# Fitting an antibody Fv to a Shewanella immunity protein

This site asks a binder to solve two chemical problems at once. Its loops expose acidic side chains and backbone groups that need polar partners, while nearby leucine and tyrosine side chains offer nonpolar surface to cover. The target is the Immunity MXAN-0049 protein domain-containing protein from Shewanella, possibly a single domain of it. All structures here are models, and outcomes reflect predicted interface quality, not measured affinity.

Target sequence: MFFKMQEFYYKDIYFCYSDKNAISYVDALKSTSSKIDNMYYDVDCLDDIVNQYDILPTLGLPLVSQRFFDLFKDKLGKEINLIPAVIMDSEGRVNSHFYALQVLTCYECVDLARSHISYKNYGNRLWMTIKNLIIDMNKVGSASIFSLKEKHGYIIVNNAVKEQCEKLKGFEFKYISE

Starting Fv: VH: EVQLVESGGGLIQPGGSLRLSCAASGFTFSEYTMSWVRQAPGKGLEWVSVIFPSGKAYYADSVKGRFTISRDNSKNTLYLQMSSLRAEDTAVYYCARERKPSFDYWGQGTMVTVSS VL: DIQMTQSPFTLSASVGDRVTITCRASQSFYNYVNWYQQKPGKAPKLLIYATDNLQSGVPSRFSGSESGTDFTLTISSLQPEDFATYYCQQTSYKRRTFGQGTKVEIK

Predicted starting complex, target first:
């Protein structure tokens, strides 16, 4: 069983991948090896509650806690990288307790026959719409955490990772048909 | 029920000043990011300015230095102070609430006409 | 900063047609594009947030998709009430940026 990783937070704010980062968000999604010491994020206001969460809502790579780091450190350099993050709010307060989650394993595993997919060819680009995502299990490797090549920004986890994250705060999981 | 009601539009000469208001109801105004978005007659939508719950504000380059967004959380009211008005500022001005960083509720707009 | 280029500017279609509207970001900081519908004399209405999430009360014939820096809004079977102007919009921390709009007209 596979699940899309999502987040819940107690209020409607977002931690935004900062324009002061040297590489774009899209390039960070595609990076396999990184010389990045820190990733920078902006937010309106940091509060005392942020450190109780193990995943934060982002525009950018997800932000995960030290508890997540400790739980999944055997996957570092294989399935994921965890890059130290610096969060700054509008008042100049700083939080450095989180890591940007970079997923290294990417599978091209959307089941084109069973998914409700449409294609358009505009110039030299093929555009794809997925209404009902179904994963072709023959194209999924052994990774427990991976991204979809067909839909960037989707992070997919197996049931074991989902169960470990259920002990953490802020994670939500949406079942993905097989 | 979420409601946003703009007021303060009218006819003004170039170089003039005008203050728009947006009265908010049906939600906890102080917790939401708010924006002004404008639309010139027959043209598309143009974002003007955003203000966060903290009071931090950002502006489109076309209005920076001339317009000031503000909020009064005790009155559930968003403001846009416009100065040094130009003909190209002629538009319907919408108040919009931001959630899941999208504009999920809009007012019906107030018309500002800058003409000599 | 992000520029949003929307195409086509005008689209003529018949009831029942499949309609696709595209929006290209000059730089894809986020896979996060919102879509709005605007009818003449009305305020815009949110259709889709975060690229492919349908806003509550929006018919399922509307869908969103992405490919790199390109984003699409699709109407699977155009209805009479869908003749309107459609805007894409992307959010960064400091800015909100709209596309130029696509007017969907009856053929």

HC and LC denote the binder's heavy and light chains, each numbered sequentially; residues without a chain label belong to the target.

At the outset, CDR-H2 meets target D44 and S90, and CDR-H3 reaches D12, Y14 and L59. CDR-L1 also covers L59, LC Y93 lies across C16, D42 and V43, and LC D52 pairs with K151. The LC framework leans on a further patch around R125 and W127. Each round modifies the current lead, initially this starting Fv.

## Round 1: HC P53H and HC R99L

Predicted binding is much weaker with HC P53H and HC R99L. In the lead, HC P53 in CDR-H2 only grazes target D44, as HC R99 in CDR-H3 does D12. The variant cannot be placed reliably. Losing proline's backbone constraint or a positive charge near an aspartate could matter, but the two effects cannot be separated.

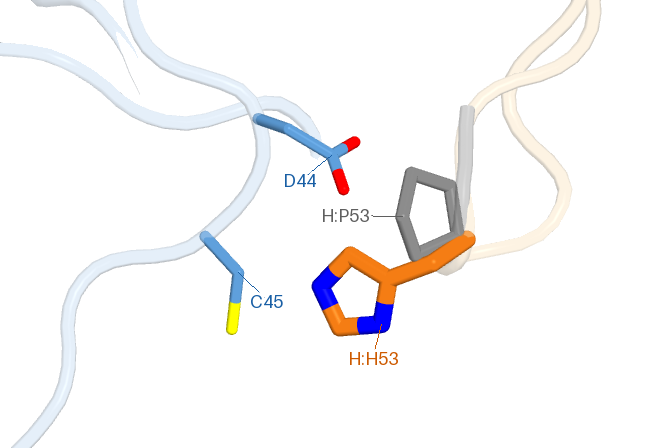
HC P53H overlaid on the lead's pose near target D44 and C45, with the old side chain gray, the new one orange and target residues blue. Only one of the repeated predictions is pictured each time, with dashes for its possible hydrogen bonds; only those that persist from model to model count as bonds in the text.

## Round 2: HC P53A, LC F29H and LC Y30F

Combining HC P53A, LC F29H and LC Y30F scores far below the lead. HC A53 and LC H29 remain marginal contacts. In CDR-L1, LC F30 keeps the packing against target Y17 and L59 and adds Y25, but lacks the hydroxyl to hydrogen-bond with the Y17 backbone. Elsewhere, HC R99 settles against D12 and LC S67 loses its backbone hydrogen bond to R125. These modest changes do not clearly explain so large a drop.

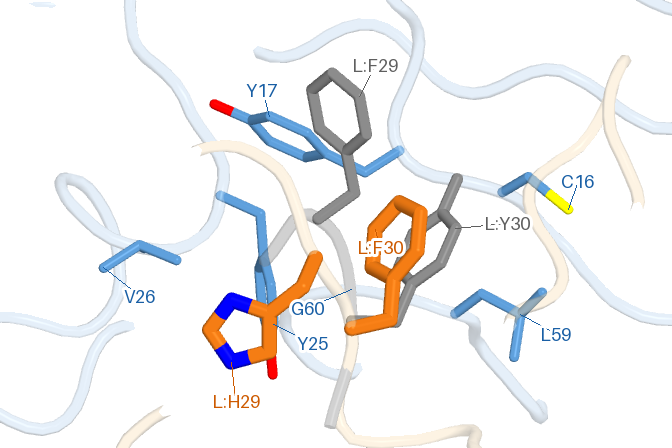
LC Y30F and LC F29H beside target Y17, Y25, V26 and L59.

## Round 3: HC F52D and LC Y30L

The HC F52D, LC Y30L variant underperforms badly in silico and yields no trustworthy pose. HC F52 rests against target D44, so aspartate would put like charges together, a plausible penalty. Leucine also removes the ring and hydroxyl that LC Y30 presents to Y17, so either mutation may contribute.

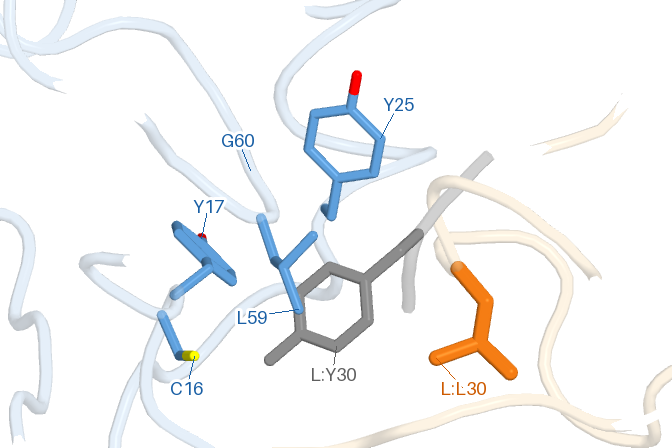
LC Y30L overlaid on the lead's pose near target Y17, Y25 and L59.

## Round 4: HC F52I, LC F29Y and LC Y30W

With HC F52I, LC F29Y and LC Y30W, predicted binding is far weaker. A branched side chain replaces the flat ring beside target D44, while CDR-L1 gains bulk near Y25. The binding mode is too uncertain to show which change is poorly accommodated.

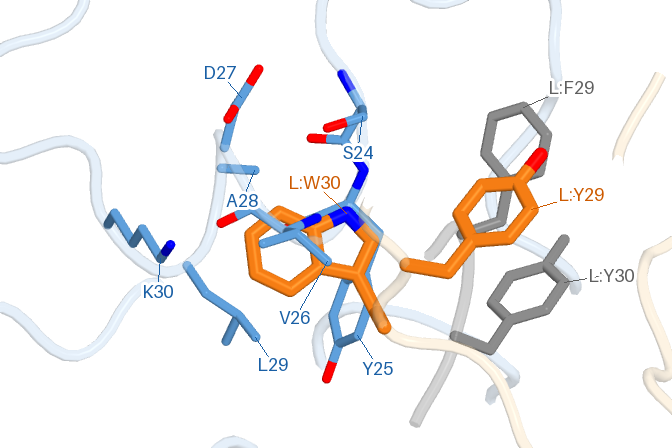
LC Y30W and LC F29Y overlaid on the lead's pose near target Y25, V26 and L29.

## Round 5: LC Y30W

Alone, LC Y30W scores about level with the lead and is not carried forward. The indole lies against target Y25, giving up tyrosine's packing with Y17 and L59 and its hydrogen bond to the Y17 backbone. That bond therefore looks dispensable, and the previous round's drop probably involves the other mutations.

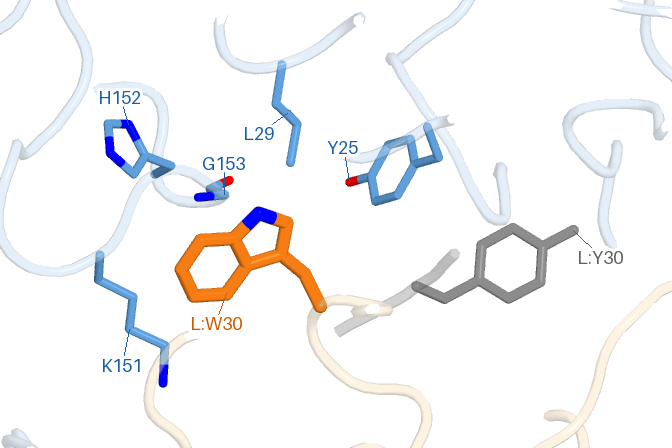
LC Y30W near target Y25, L29 and H152, with the old binder overlaid on the new pose.

## Round 6: HC F52N, HC S54Q and LC S28A

Together, HC F52N, HC S54Q and LC S28A score far below the lead, with no dependable pose. LC S28 merely brushes target V26, but HC S54 hydrogen-bonds to D44 and S90, engaging D44 through its backbone too. Glutamine may be too long for that arrangement, although the simultaneous loss of the HC F52 ring confounds the comparison.

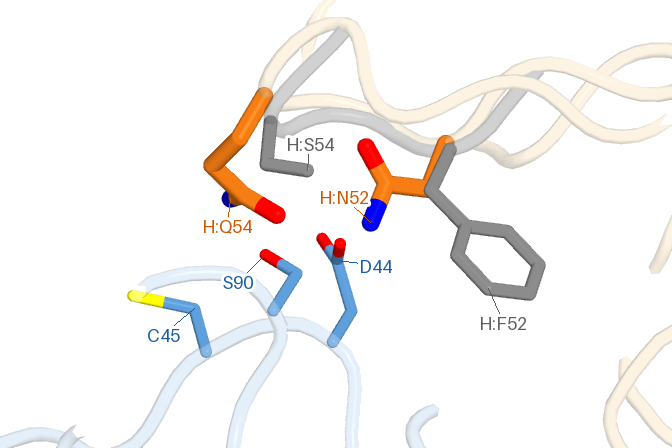
HC S54Q and HC F52N overlaid on the lead's pose near target D44, C45 and S90.

## Round 7: LC S28R and LC Y93G

Pairing LC S28R with LC Y93G makes predicted binding much weaker. The Fv docks differently, and neither new residue holds a consistent contact. LC Y93 in CDR-L3 had covered target C16, D42 and V43 and hydrogen-bonded to the V43 backbone. Stripping that side chain away is the likelier cause, though the arginine is not tested alone.

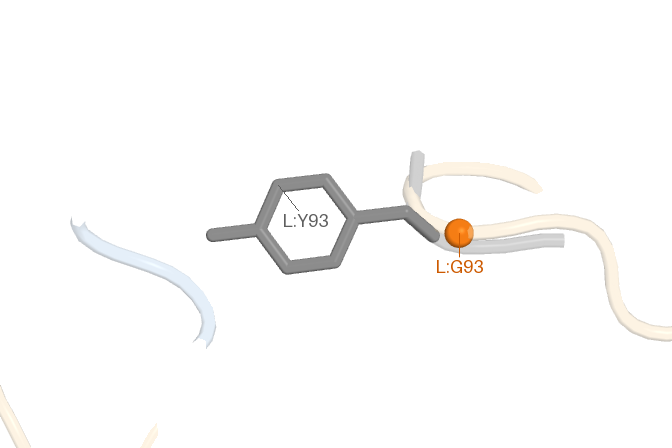
LC Y93G with the old binder overlaid on the new pose, where no target residue is near enough to draw.

## Round 8: HC F52H, HC P101V and LC N31H

The combination of HC F52H, HC P101V and LC N31H underperforms the lead in silico. HC H52 still meets target D44, HC V101 still covers Y14 and L59, and LC H31 turns a glancing contact with Y25 into real packing. LC Y93 trades its V43 backbone bond for hydrogen bonding and packing with D44, while LC S67 loses its bond to R125. No single cause stands out.

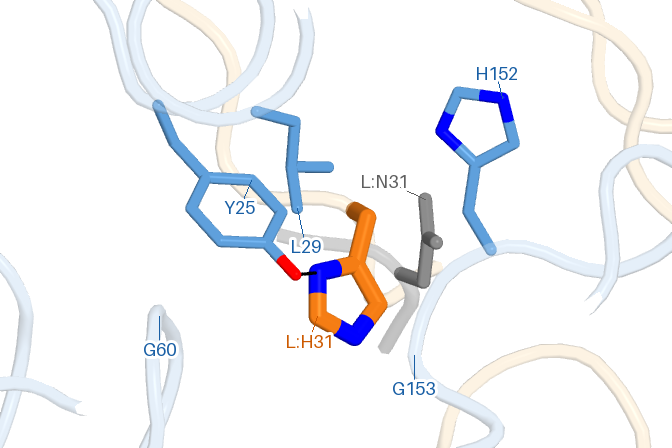
LC N31H among target Y25, L29, H152 and G153.

## Round 9: LC Y32R

LC Y32R gives stronger predicted binding and becomes the current lead. Both side chains at this CDR-L1 position lie against target L59, so the contacts do not explain the gain. Arginine's aliphatic stem can cover a leucine, and its charge may suit the generally acidic site, but that is an inference.

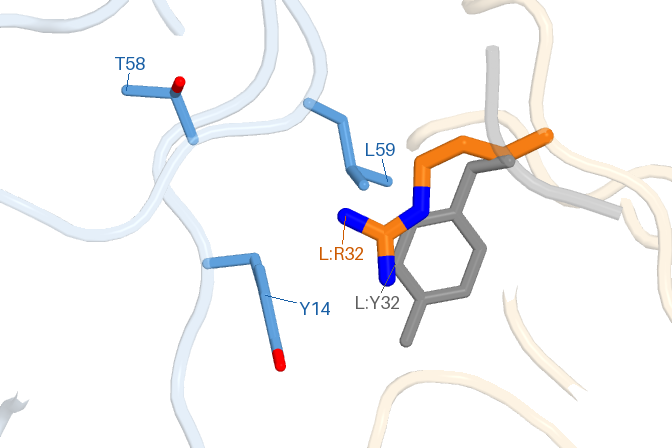
LC Y32R beside target Y14, T58 and L59.

## Round 10: HC S54N and LC D52A

Adding HC S54N and LC D52A drops the design far below the current lead, leaving its pose unresolved. Asparagine enlarges the serine that bridges target D44 and S90, and alanine removes the CDR-L2 carboxylate that forms a salt bridge with K151. Either disruption could be responsible.

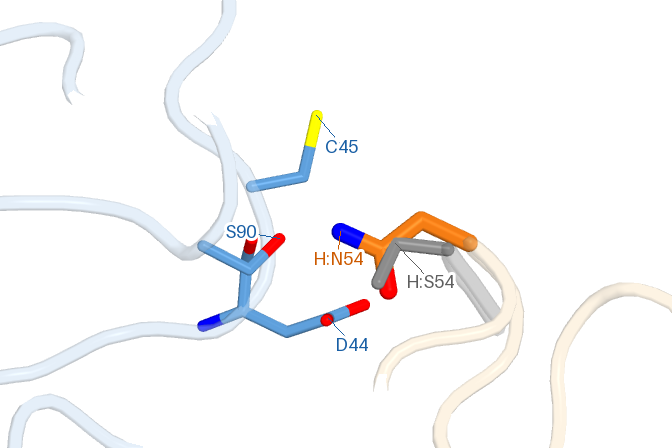
HC S54N overlaid on the lead's pose near target D44, C45 and S90.

## Round 11: HC K100R and LC F29Q

The HC K100R, LC F29Q variant outperforms the current lead in silico and replaces it, retaining LC R32. HC R100 preserves both the positive charge and the backbone hydrogen bond to target D12. LC Q29, like phenylalanine, only skims Y25. The contacts reveal neither the reason for the gain nor which mutation supplies it.

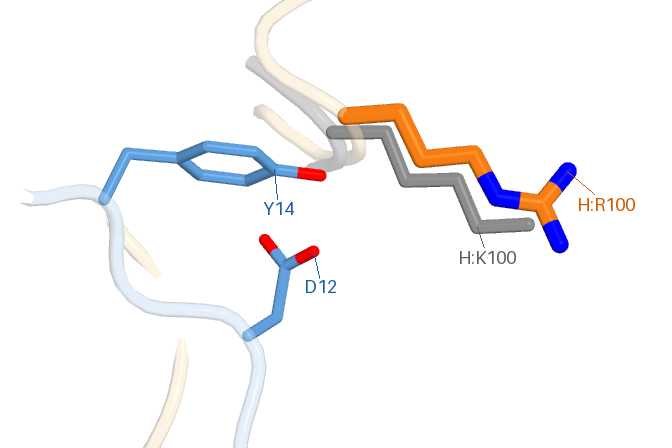
HC K100R beside target D12 and Y14.

## Round 12: HC R100V and LC Y93R

Predicted binding falls steeply with HC R100V and LC Y93R, and no convincing pose emerges. Valine could in principle keep the backbone bond to target D12, but removes a nearby positive charge. Arginine may fit the C16, D42 and V43 surface less well than a flat ring. This echoes round 7, again without isolating LC Y93.

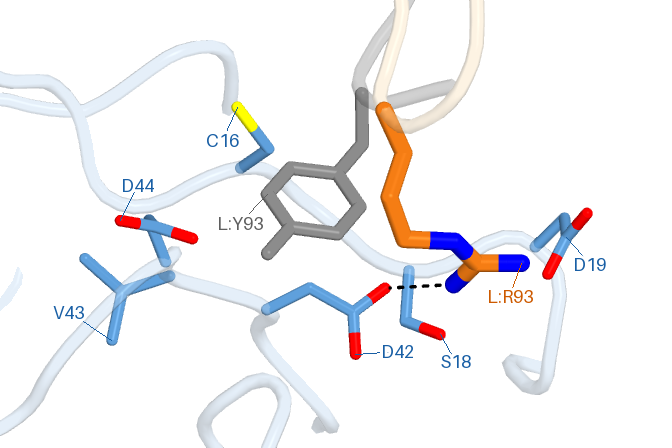
LC Y93R near target C16, D42, V43 and D44.

## Round 13: HC P101A

HC P101A leaves predicted binding essentially unchanged, and the current lead keeps its proline. Alanine stays against target L59 but no longer reaches Y14, suggesting that this CDR-H3 position needs neither the proline ring nor the Y14 contact.

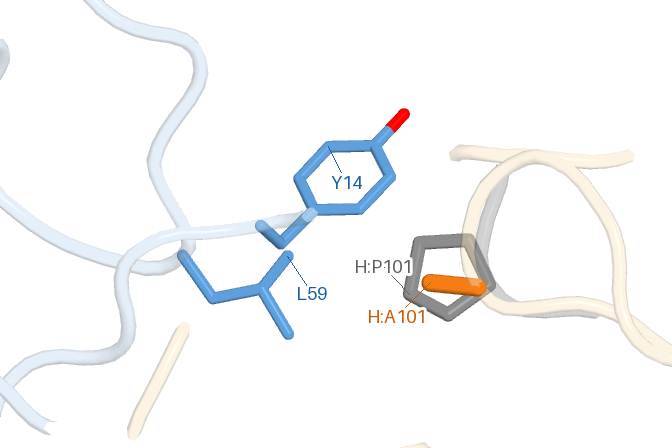
HC P101A beside target Y14 and L59.

## Round 14: HC F52Y, HC Y58F and LC Y30N

With HC F52Y, HC Y58F and LC Y30N, the design scores above the current lead and takes its place. HC Y52 keeps a ring against target D44, while HC position 58 has no persistent contact either way. LC N30 retains L59 but releases Y17. The pose shifts, bringing LC T91 onto L59 and breaking LC Y93's bond to the V43 backbone. The gain may come from this reseating and cannot be assigned to one mutation.

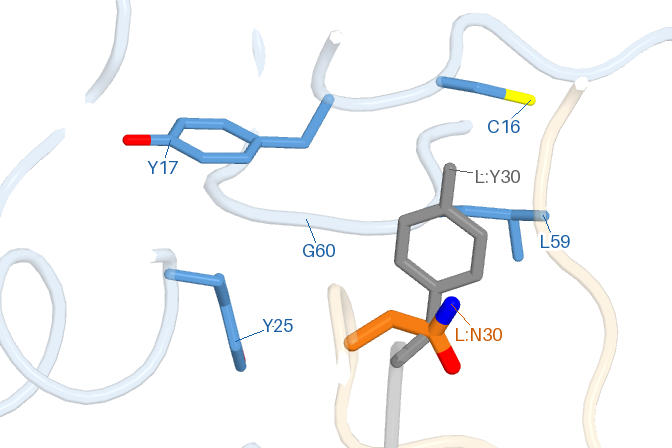
LC Y30N near target Y17, Y25 and L59.

## The resulting Fv

The round 14 design is the best overall, with a confidently modelled interface and much stronger predicted binding than the start. It carries HC F52Y, HC Y58F, HC K100R, LC F29Q, LC Y30N and LC Y32R.

Final Fv: VH: EVQLVESGGGLIQPGGSLRLSCAASGFTFSEYTMSWVRQAPGKGLEWVSVIYPSGKAFYADSVKGRFTISRDNSKNTLYLQMSSLRAEDTAVYYCARERRPSFDYWGQGTMVTVSS VL: DIQMTQSPFTLSASVGDRVTITCRASQSQNNRVNWYQQKPGKAPKLLIYATDNLQSGVPSRFSGSESGTDFTLTISSLQPEDFATYYCQQTSYKRRTFGQGTKVEIK

In this model, LC R32 also reaches target Y14, LC N31 hydrogen-bonds to Y25, and LC K94 forms a salt bridge with D19. The initial framework contacts around R125 and W127 are absent.

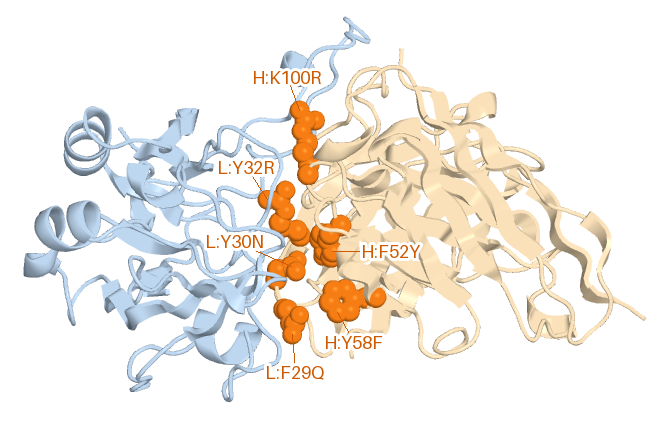
The final complex, with the target pale blue, the binder pale orange and side chains that differ from the start as orange spheres.

## What this target wants from a binder

The predictions favor covering target L59 with HC P101, LC N30, LC R32 and LC T91. Arginine at LC 32 is the only individually demonstrated gain. LC 30 need not be aromatic, and HC 101 tolerates alanine.

Around that center, the favored designs keep phenylalanine or tyrosine at HC 52 against D44, a small hydroxyl side chain at HC 54 for D44 and S90, and a basic residue at HC 100 near D12. They also retain LC Y93 over C16, D42 and V43, and an acidic LC D52 opposite K151.

The predictions argue against nonaromatic residues at HC 52, larger amides at HC 54, and removing HC P53, LC D52 or LC Y93. Each warning rests on combined mutations, so it marks a risk without establishing an individual requirement.